Interviewer: The chemical problem at this site is how to cover exposed, greasy strand residues while also satisfying the charged and polar groups around them. The target is a reductase C-terminal domain-containing protein from Pseudomonas, possibly just one domain of it.

Target: MPGFWSDQYDWSVQTVGVTTQPPPSASRALACGGRLLFYLDAQQRLQGACGLALGNSVAKDIKLCERLIVARTPLSVTMLNDPECSLKQLLRL

Starting nanobody: EVQLVESGGGLVQAGESLRLSCAASGSISRYLAVGWYRQPPGKQREGVAAIFSNGDALYAESVKGRFAISKANAKNTVYLQMNSLRPEDTAVYYCKVFTFGDGYWGQGTQVTVSS

Here is the predicted structure of the unmutated complex.
């Protein structure tokens, strides 16, 4: 395997939970230049998330999404769409 | 699996435009994103643009303002409009679907921009 360069020049996908259907209900831009998509169930609970960003830059957000999935707290699409609304803050609800 | 076929490449002069197409054998609306990479001669493959399932787009800094990505879900096709082309845009352009696994690549289309 030619491991001669790092993923910092390549976009990578990280996912957690169920992301096949339905289409994502919310998304936000990331400071790193990527995006994070949120998949909600019919009760507005996070069932999955997908991020596309350079290298490993979305990993922290995906980890927080995993915790939100486990919490099963209904989430606001407006708050998820707002990049100024911290995912950590959503965990305290 | 999905098959991807790129088209629209060719030889153009600097300052001209080209539109690339990526036709998919199946529905593109169920993937996280569909996008374009390019491999310049003798260099590593690099990301160019991607369009997410919700229509949002992501661009490499080197192409912002010159390239535009779009999609037609009914035609299972993604487009890359490339304006104000420069010799450094010369590369093989590859379509890629981003999935929850390794993704799928097309075979590429050559774009050559002469000065």
């Amino acid at each position: 395997m030619p491991g001669f360069w790092s993923d910092q020049y390549d976009w990578s996908v990280q996912t957690v939970g169920v992301t096949t259907q339905p289409p994502p209900s919310a998304s936000r831009a990331l400071a790193c230049g990527g995006r994070l998509l949120f998949y909600l169930d019919a009760q507005q609970r996070l069932q999955g998330a997908c991020g596309l960003a350079l290298g490993n830059s979305v990993a922290k957000d995906i980890k927080l999404c995993e915790r939100l999935i486990v919490a099963r707290t209904p989430l606001s699409v407006t708050m998820l769409n707002d990049p100024e609304c911290s995912l950590k803050q959503l965990l305290r609800l | 699996e999905v098959q991807l076929v790129e088209s629209g490449g060719g030889l153009v002069q600097a300052g001209e435009s080209l539109r690339l197409s990526c036709a998919a054998s199946g529905s593109i609306s169920r993937y996280l994103a569909v996008g374009w990479y390019r491999q310049p001669p003798g260099k590593q493959r690099e990301g160019v643009a991607a369009i997410f399932s919700n229509g949002d787009a992501l661009y490499a800094e080197s192409v912002k303002g010159r390239f535009a990505i779009s999609k037609a879900n009914a035609k299972n096709t993604v487009y890359l409009q490339m304006n104000s082309l420069r010799p450094e845009d010369t590369a093989v352009y590859y379509c890629k679907v981003f999935t929850f696994g390794d993704g799928y690549w097309g075979q590429g289309t050559q774009v050559t921009v002469s000065s």

How do they meet?

Designer: Every structure and binding outcome here is computed, not measured. Numbering runs sequentially along each chain, with no antibody scheme. The binder's L32, A50, F52, L58, F98 and F100 cover a patch that includes the target's W11, V13, L37, C50 and L52. On the polar side, binder Y37 hydrogen-bonds to target D10 and the W11 backbone, and binder D56 forms a salt bridge with target R35.

Interviewer: Mutations are always in the binder. What's the verdict on Y59F/F98N?

Designer: Severely detrimental, by prediction, with no reliable pose. Y59 only grazes target W11, but F98, in CDR3, lies against the target's W11, V13 and L52. A small polar amide probably covers that patch poorly, though the paired mutations can't be separated.

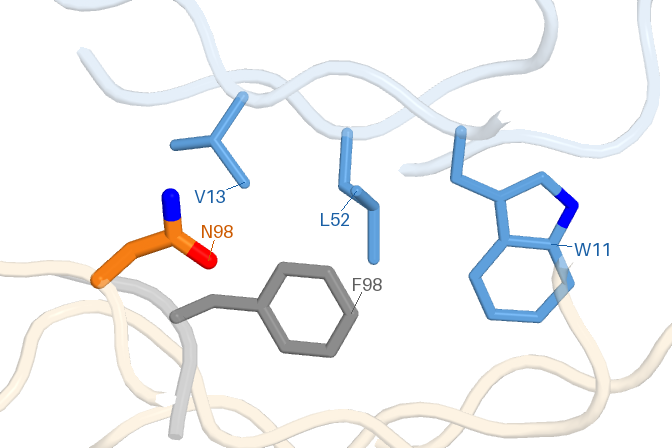
F98N near target W11, V13 and L52, with the old side chain gray, the new one orange and target residues blue. Each close-up shows one of several predicted models, with close polar atoms joined by dashes; the discussion ignores those that don't recur across predictions.

Interviewer: Any binding benefit from F52H/L58F?

Designer: None. It's a major predicted liability, again without a dependable pose. Both positions are in CDR2: F52 rests on the target's R35, L37 and L52, and L58 on its W11 and L52. Histidine may be too polar, or phenylalanine too bulky.

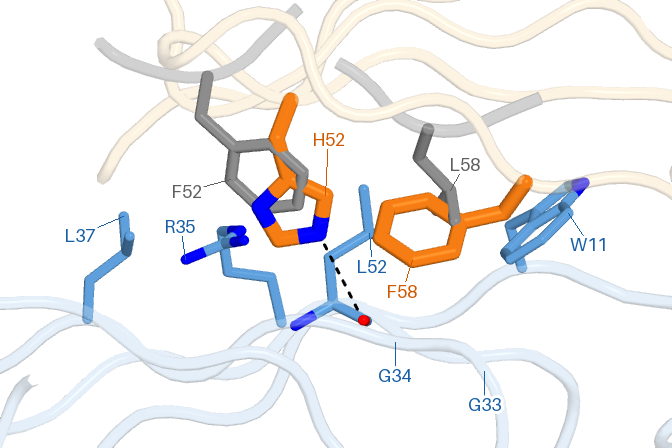
F52H/L58F beside target W11, R35, L37 and L52.

Interviewer: Would the binder bind better or worse after L32H/F52I?

Designer: Neither, it's predicted to be similar. In CDR1, H32 keeps target C50 but trades V13 and L37 for hydrogen bonds to T19, which may offset the lost hydrophobic contact. I52 keeps the same partners as phenylalanine, so a ring seems unnecessary there. The baseline, our best design so far, stays unchanged.

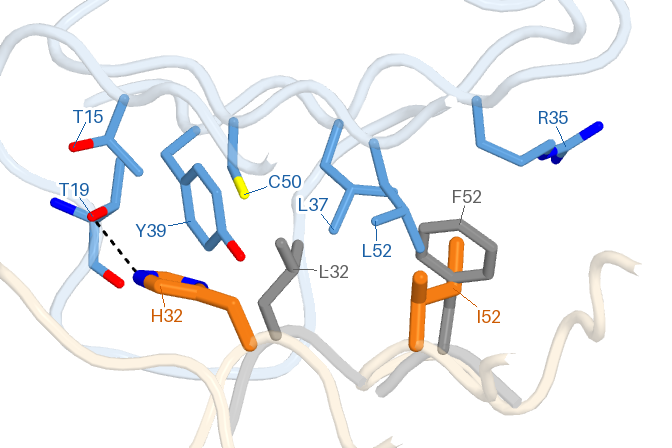
L32H/F52I among target T19, R35, L37, C50 and L52.

Interviewer: Is binding impaired by S53R/T99S?

Designer: Yes, heavily impaired in the prediction, and no convincing pose emerges. S53 only brushes target P24 and L37, and T99 only brushes V13. Such marginal contacts don't explain so large a loss.

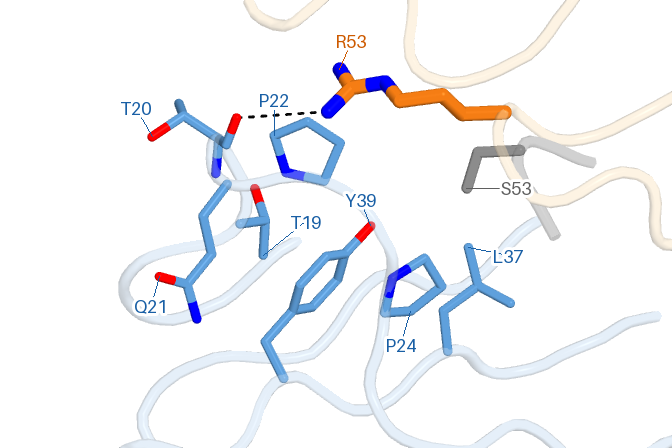
S53R near target T19, P24, L37 and Y39.

Interviewer: And the verdict on T99L?

Designer: Predicted neutral, so it isn't kept. Leucine, like threonine, hardly reaches target V13, and its extra hydrophobic surface appears to go unused. Neighboring contacts merely reshuffle.

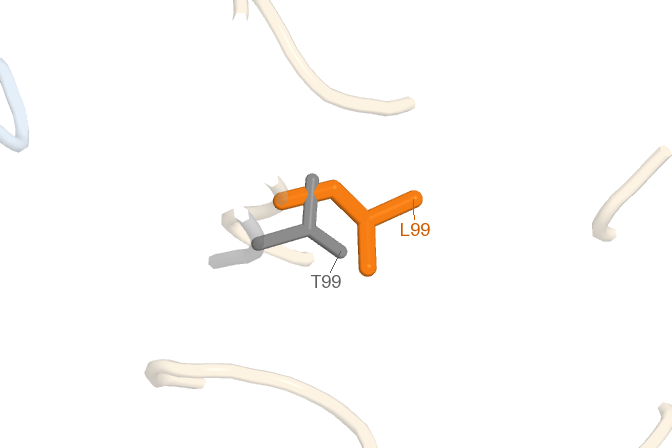
T99L, with no target residue close enough to be drawn.

Interviewer: Does F100L bring any benefit?

Designer: Yes, a predicted benefit, and it becomes the baseline. At this CDR3 position, phenylalanine contacts target T15, T19 and C50, while leucine keeps only T15. Binder N54 also picks up target P24. Fewer contacts don't explain a gain, but the smaller side chain may let the binder settle more comfortably.

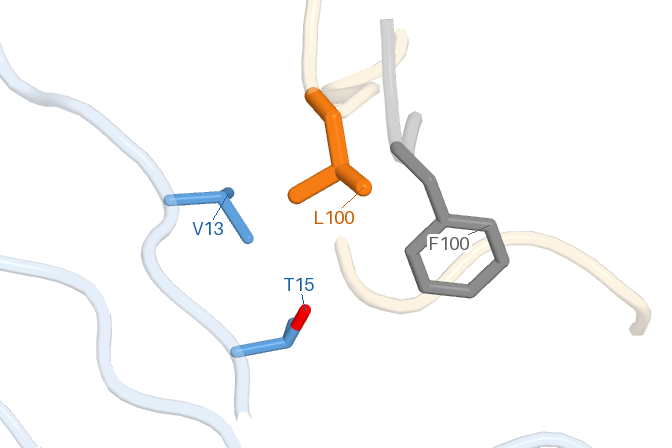
F100L beside target V13 and T15, with the old binder laid onto the new pose.

Interviewer: Better or worse after A50G/L100I?

Designer: Worse, the model suggests. Glycine removes the CDR2 methyl group that sits against target W11. Isoleucine, branched closer to the backbone than leucine, leaves target T15 and only skims T19 and T20. Either loss could be responsible.

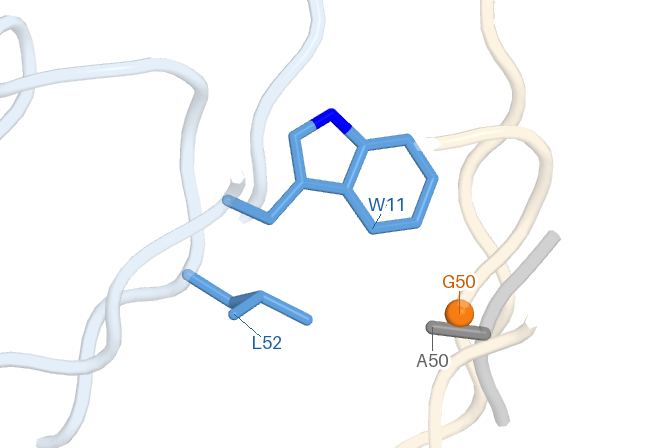
A50G next to target W11 and L52.

Interviewer: Does N54L/D102M impair binding?

Designer: Yes, the predicted impairment is large. Position 54, in CDR2, contacts target P24 both before and after, and position 102, in CDR3, has no stable contact either way. The contacts offer no explanation, although both mutations do replace a polar group with a greasy one.

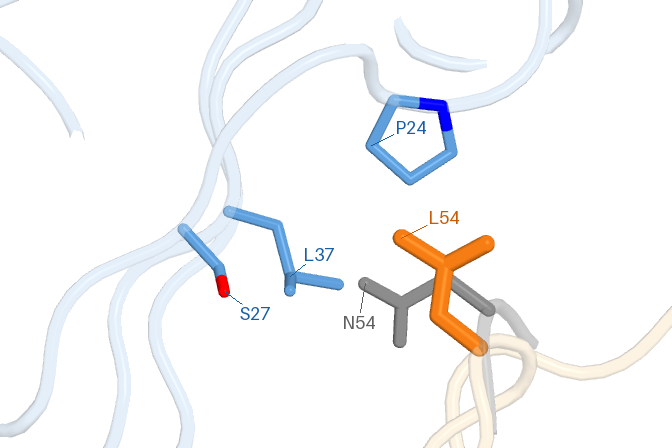
N54L near target P24, S27 and L37.

Interviewer: What's the verdict on D56E?

Designer: Neutral in the prediction, so aspartate stays. Glutamate preserves the salt bridge with target R35 and the hydrogen bond to S27. The long, flexible arginine can presumably meet a carboxylate at either reach.

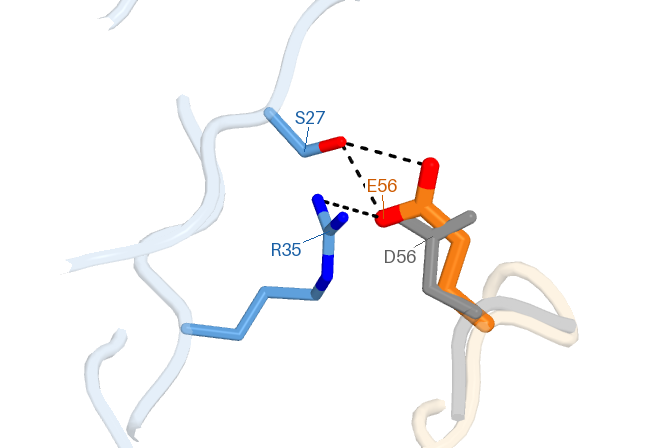
D56E with target S27 and R35.

Interviewer: Is there any benefit from R30S/F52L?

Designer: Yes, predicted binding improves, and both join the baseline. Position 30, in CDR1, has no lasting target contact as either residue. The binder's new leucine keeps the target's L37 and L52 while letting go of R35, and binder L32 gains target V13 and T15. A compact aliphatic side chain may nest well against those leucines, but neither mutation can take the credit alone.

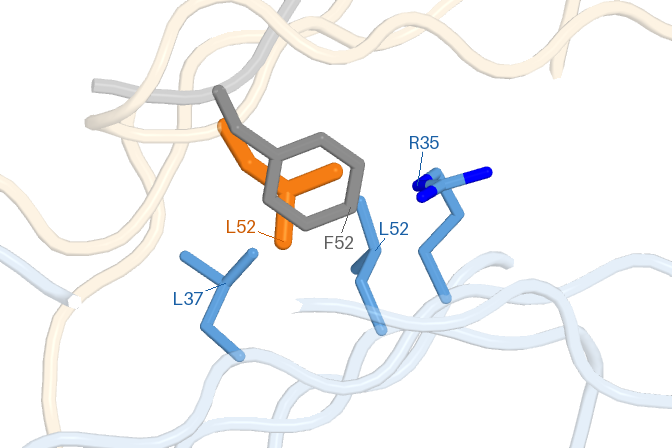
F52L against target R35, L37 and L52.

Interviewer: Would it bind better or worse with S53R by itself?

Designer: Neither, binding is expected to be similar, and serine stays. Where serine barely reaches the target, arginine hydrogen-bonds to its Y39 and the backbone of T19 and T20. Those bonds may only repay the cost of desolvating and immobilizing a long charged chain. The earlier collapse with this mutation could reflect T99S or the older baseline.

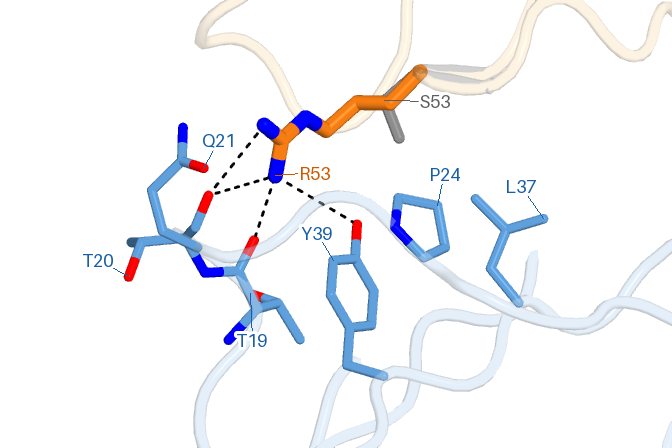
S53R reaching toward target T19, T20 and Y39.

Interviewer: Is binding impaired by S30R/N54T?

Designer: Yes, it's predicted to be impaired. The restored arginine still has no steady partner, and position 54 shifts from target L37 to P24. Binder D56 loses its bond to target S27, L32 loses target T15, and F98 loses target L52. That looks like general loosening, which I can't assign to one mutation.

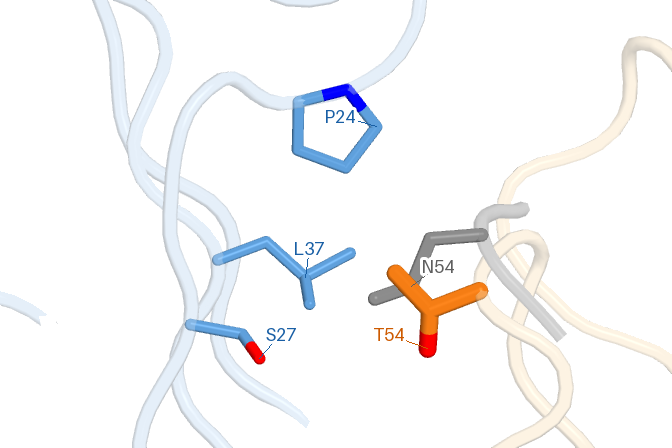
N54T beside target P24, S27 and L37.

Interviewer: Your verdict on F98T/L100I?

Designer: Detrimental, as modelled. Threonine keeps target V13 but gives up the target's W11 and L52, probably because it's too short to span them. Isoleucine again slips off target T15. Both variants containing it fare worse, though each carries a second mutation.

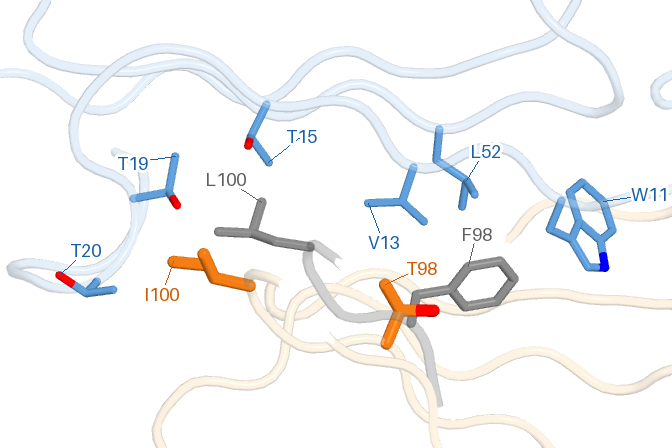
F98T/L100I facing target W11, V13, T15, T19 and L52.

Interviewer: Any benefit from L32N/A50R?

Designer: None. It's a serious predicted liability, with no trustworthy pose. L32 covers target V13, T15 and C50, while A50 just grazes target L52. Since histidine is tolerated at 32 in an earlier variant, polarity alone is a weak explanation. Asparagine may be too small, or arginine may crowd a spot that suits alanine.

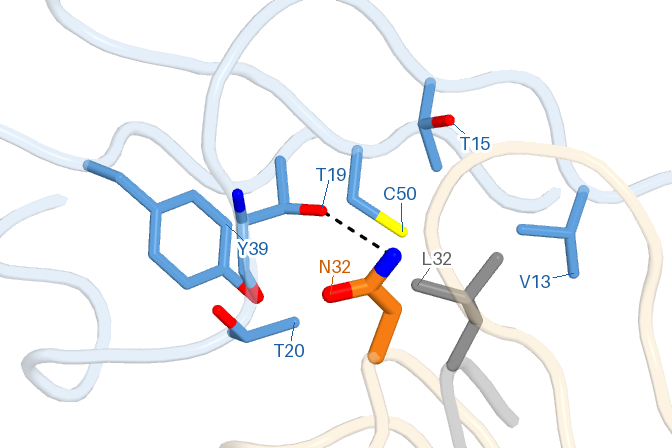
L32N near target V13, T15 and C50.

Interviewer: Better or worse after D56S/L58W?

Designer: Far worse, apparently: the prediction finds no credible pose. Serine lacks the charge to pair with target R35. Tryptophan must fit where leucine sits among the target's W11, G34, R35 and L52. Both variants with an aromatic at 58 collapse, which suggests limited room, though neither isolates it.

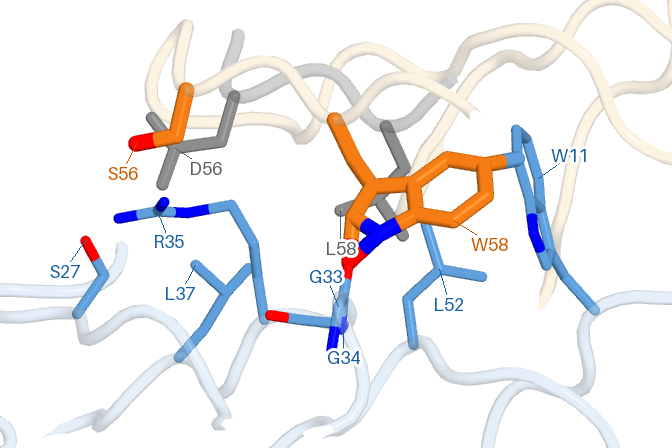
D56S/L58W among target W11, S27, G34, R35 and L52.

Interviewer: Do L52I and F98I together impair binding?

Designer: Yes, by prediction. I52 exchanges target L37 for R35, and I98 retains only target W11, losing V13 and L52. New framework contacts with target W5 and S6 evidently don't compensate. I suspect 98 more, because isoleucine at 52 is tolerated earlier, while every variant lacking F98 fares worse.

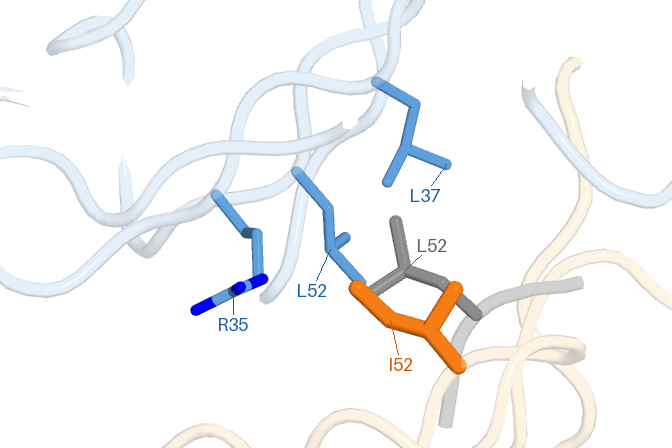
L52I beside target R35, L37 and L52.

Interviewer: What's the verdict on N54T/G103S?

Designer: Predicted beneficial, and both enter the baseline. T54 keeps target L37 and adds P24, while position 103 has no steady contact before or after. The backbones of binder W36 and A49 gain hydrogen bonds to target W11, although D56 loses target S27 and F98 loses target L52. N54T also appears in the poorer variant with S30R, so its companions seem to matter. Serine might stiffen CDR3 relative to glycine, but that's conjecture.

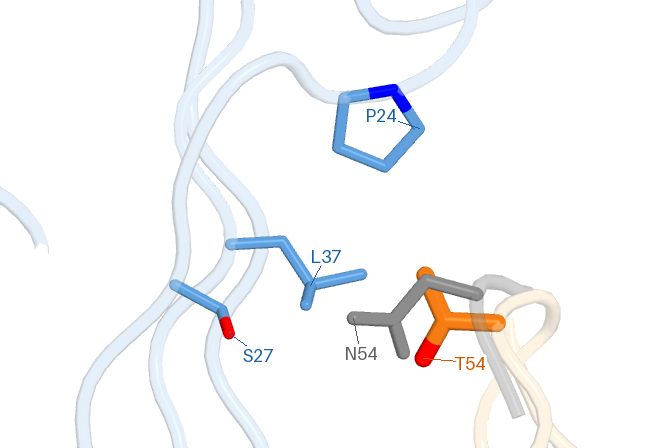
N54T alongside target P24, S27 and L37.

Interviewer: Any binding benefit from G35M/T54I?

Designer: None, and the predicted loss is large. Methionine, in CDR1, presses on target W11 where glycine scarcely reaches it, and I54 keeps target P24 and L37. But binder A49 loses its backbone bond to W11, L32 loses target V13, and A50 loses target L52. The added bulk may wedge the surfaces apart, although I54 could also contribute.

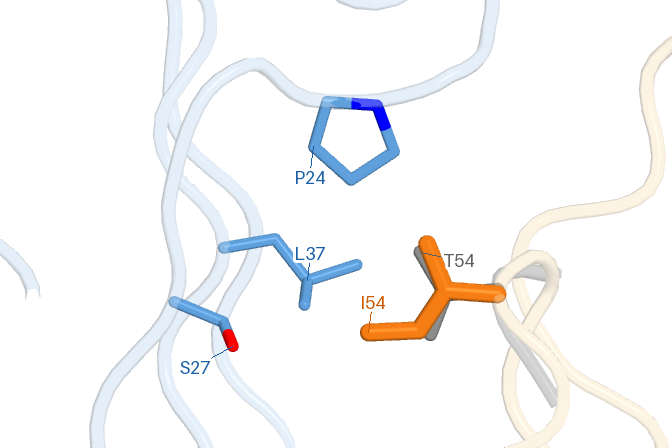
T54I near target P24, S27 and L37.

Interviewer: Which design is best overall?

Designer: The one carrying R30S/F52L/N54T/F100L/G103S. It's predicted to bind far better than the start, with moderate confidence in the modelled interface.

Final nanobody: EVQLVESGGGLVQAGESLRLSCAASGSISSYLAVGWYRQPPGKQREGVAAILSTGDALYAESVKGRFAISKANAKNTVYLQMNSLRPEDTAVYYCKVFTLGDSYWGQGTQVTVSS

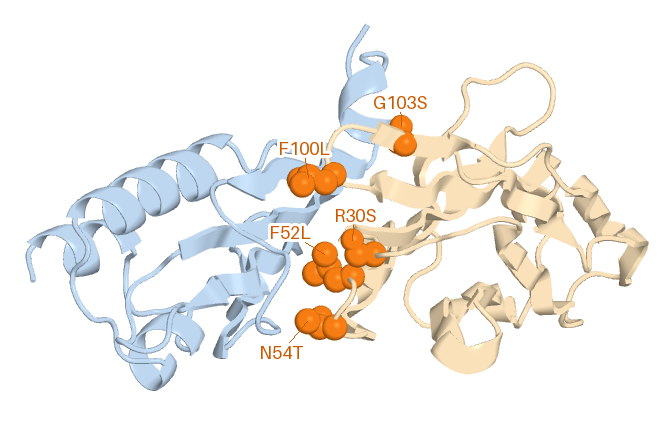
The final complex, with the target pale blue, the binder pale orange and side chains that differ from the start as orange spheres.

Interviewer: So what does this target want from a binder?

Designer: The predictions favor close, moderately sized hydrophobic coverage. That means the binder's F98 ring over target W11 and V13, L32 over target V13, T15 and C50, and leucines at 52 and 58 around the target's L52. They favor small residues at binder 35 and 50, near target W11, and leucine over phenylalanine at 100.

Around that core, they favor an acid at binder 56 for target R35 and, in the final combination, threonine at 54 against target P24 and L37. The framework holds the target's Y9 to W11 stretch through hydrogen bonds from Y37 and the backbones of W36, G47 and A49.

They disfavor variants that shrink 98, put isoleucine at 100, or place aromatics at 58 or larger greasy residues at 54, though all those cautions come from paired mutations. Extra contacts alone don't ensure better predicted binding here, and fit appears to matter more.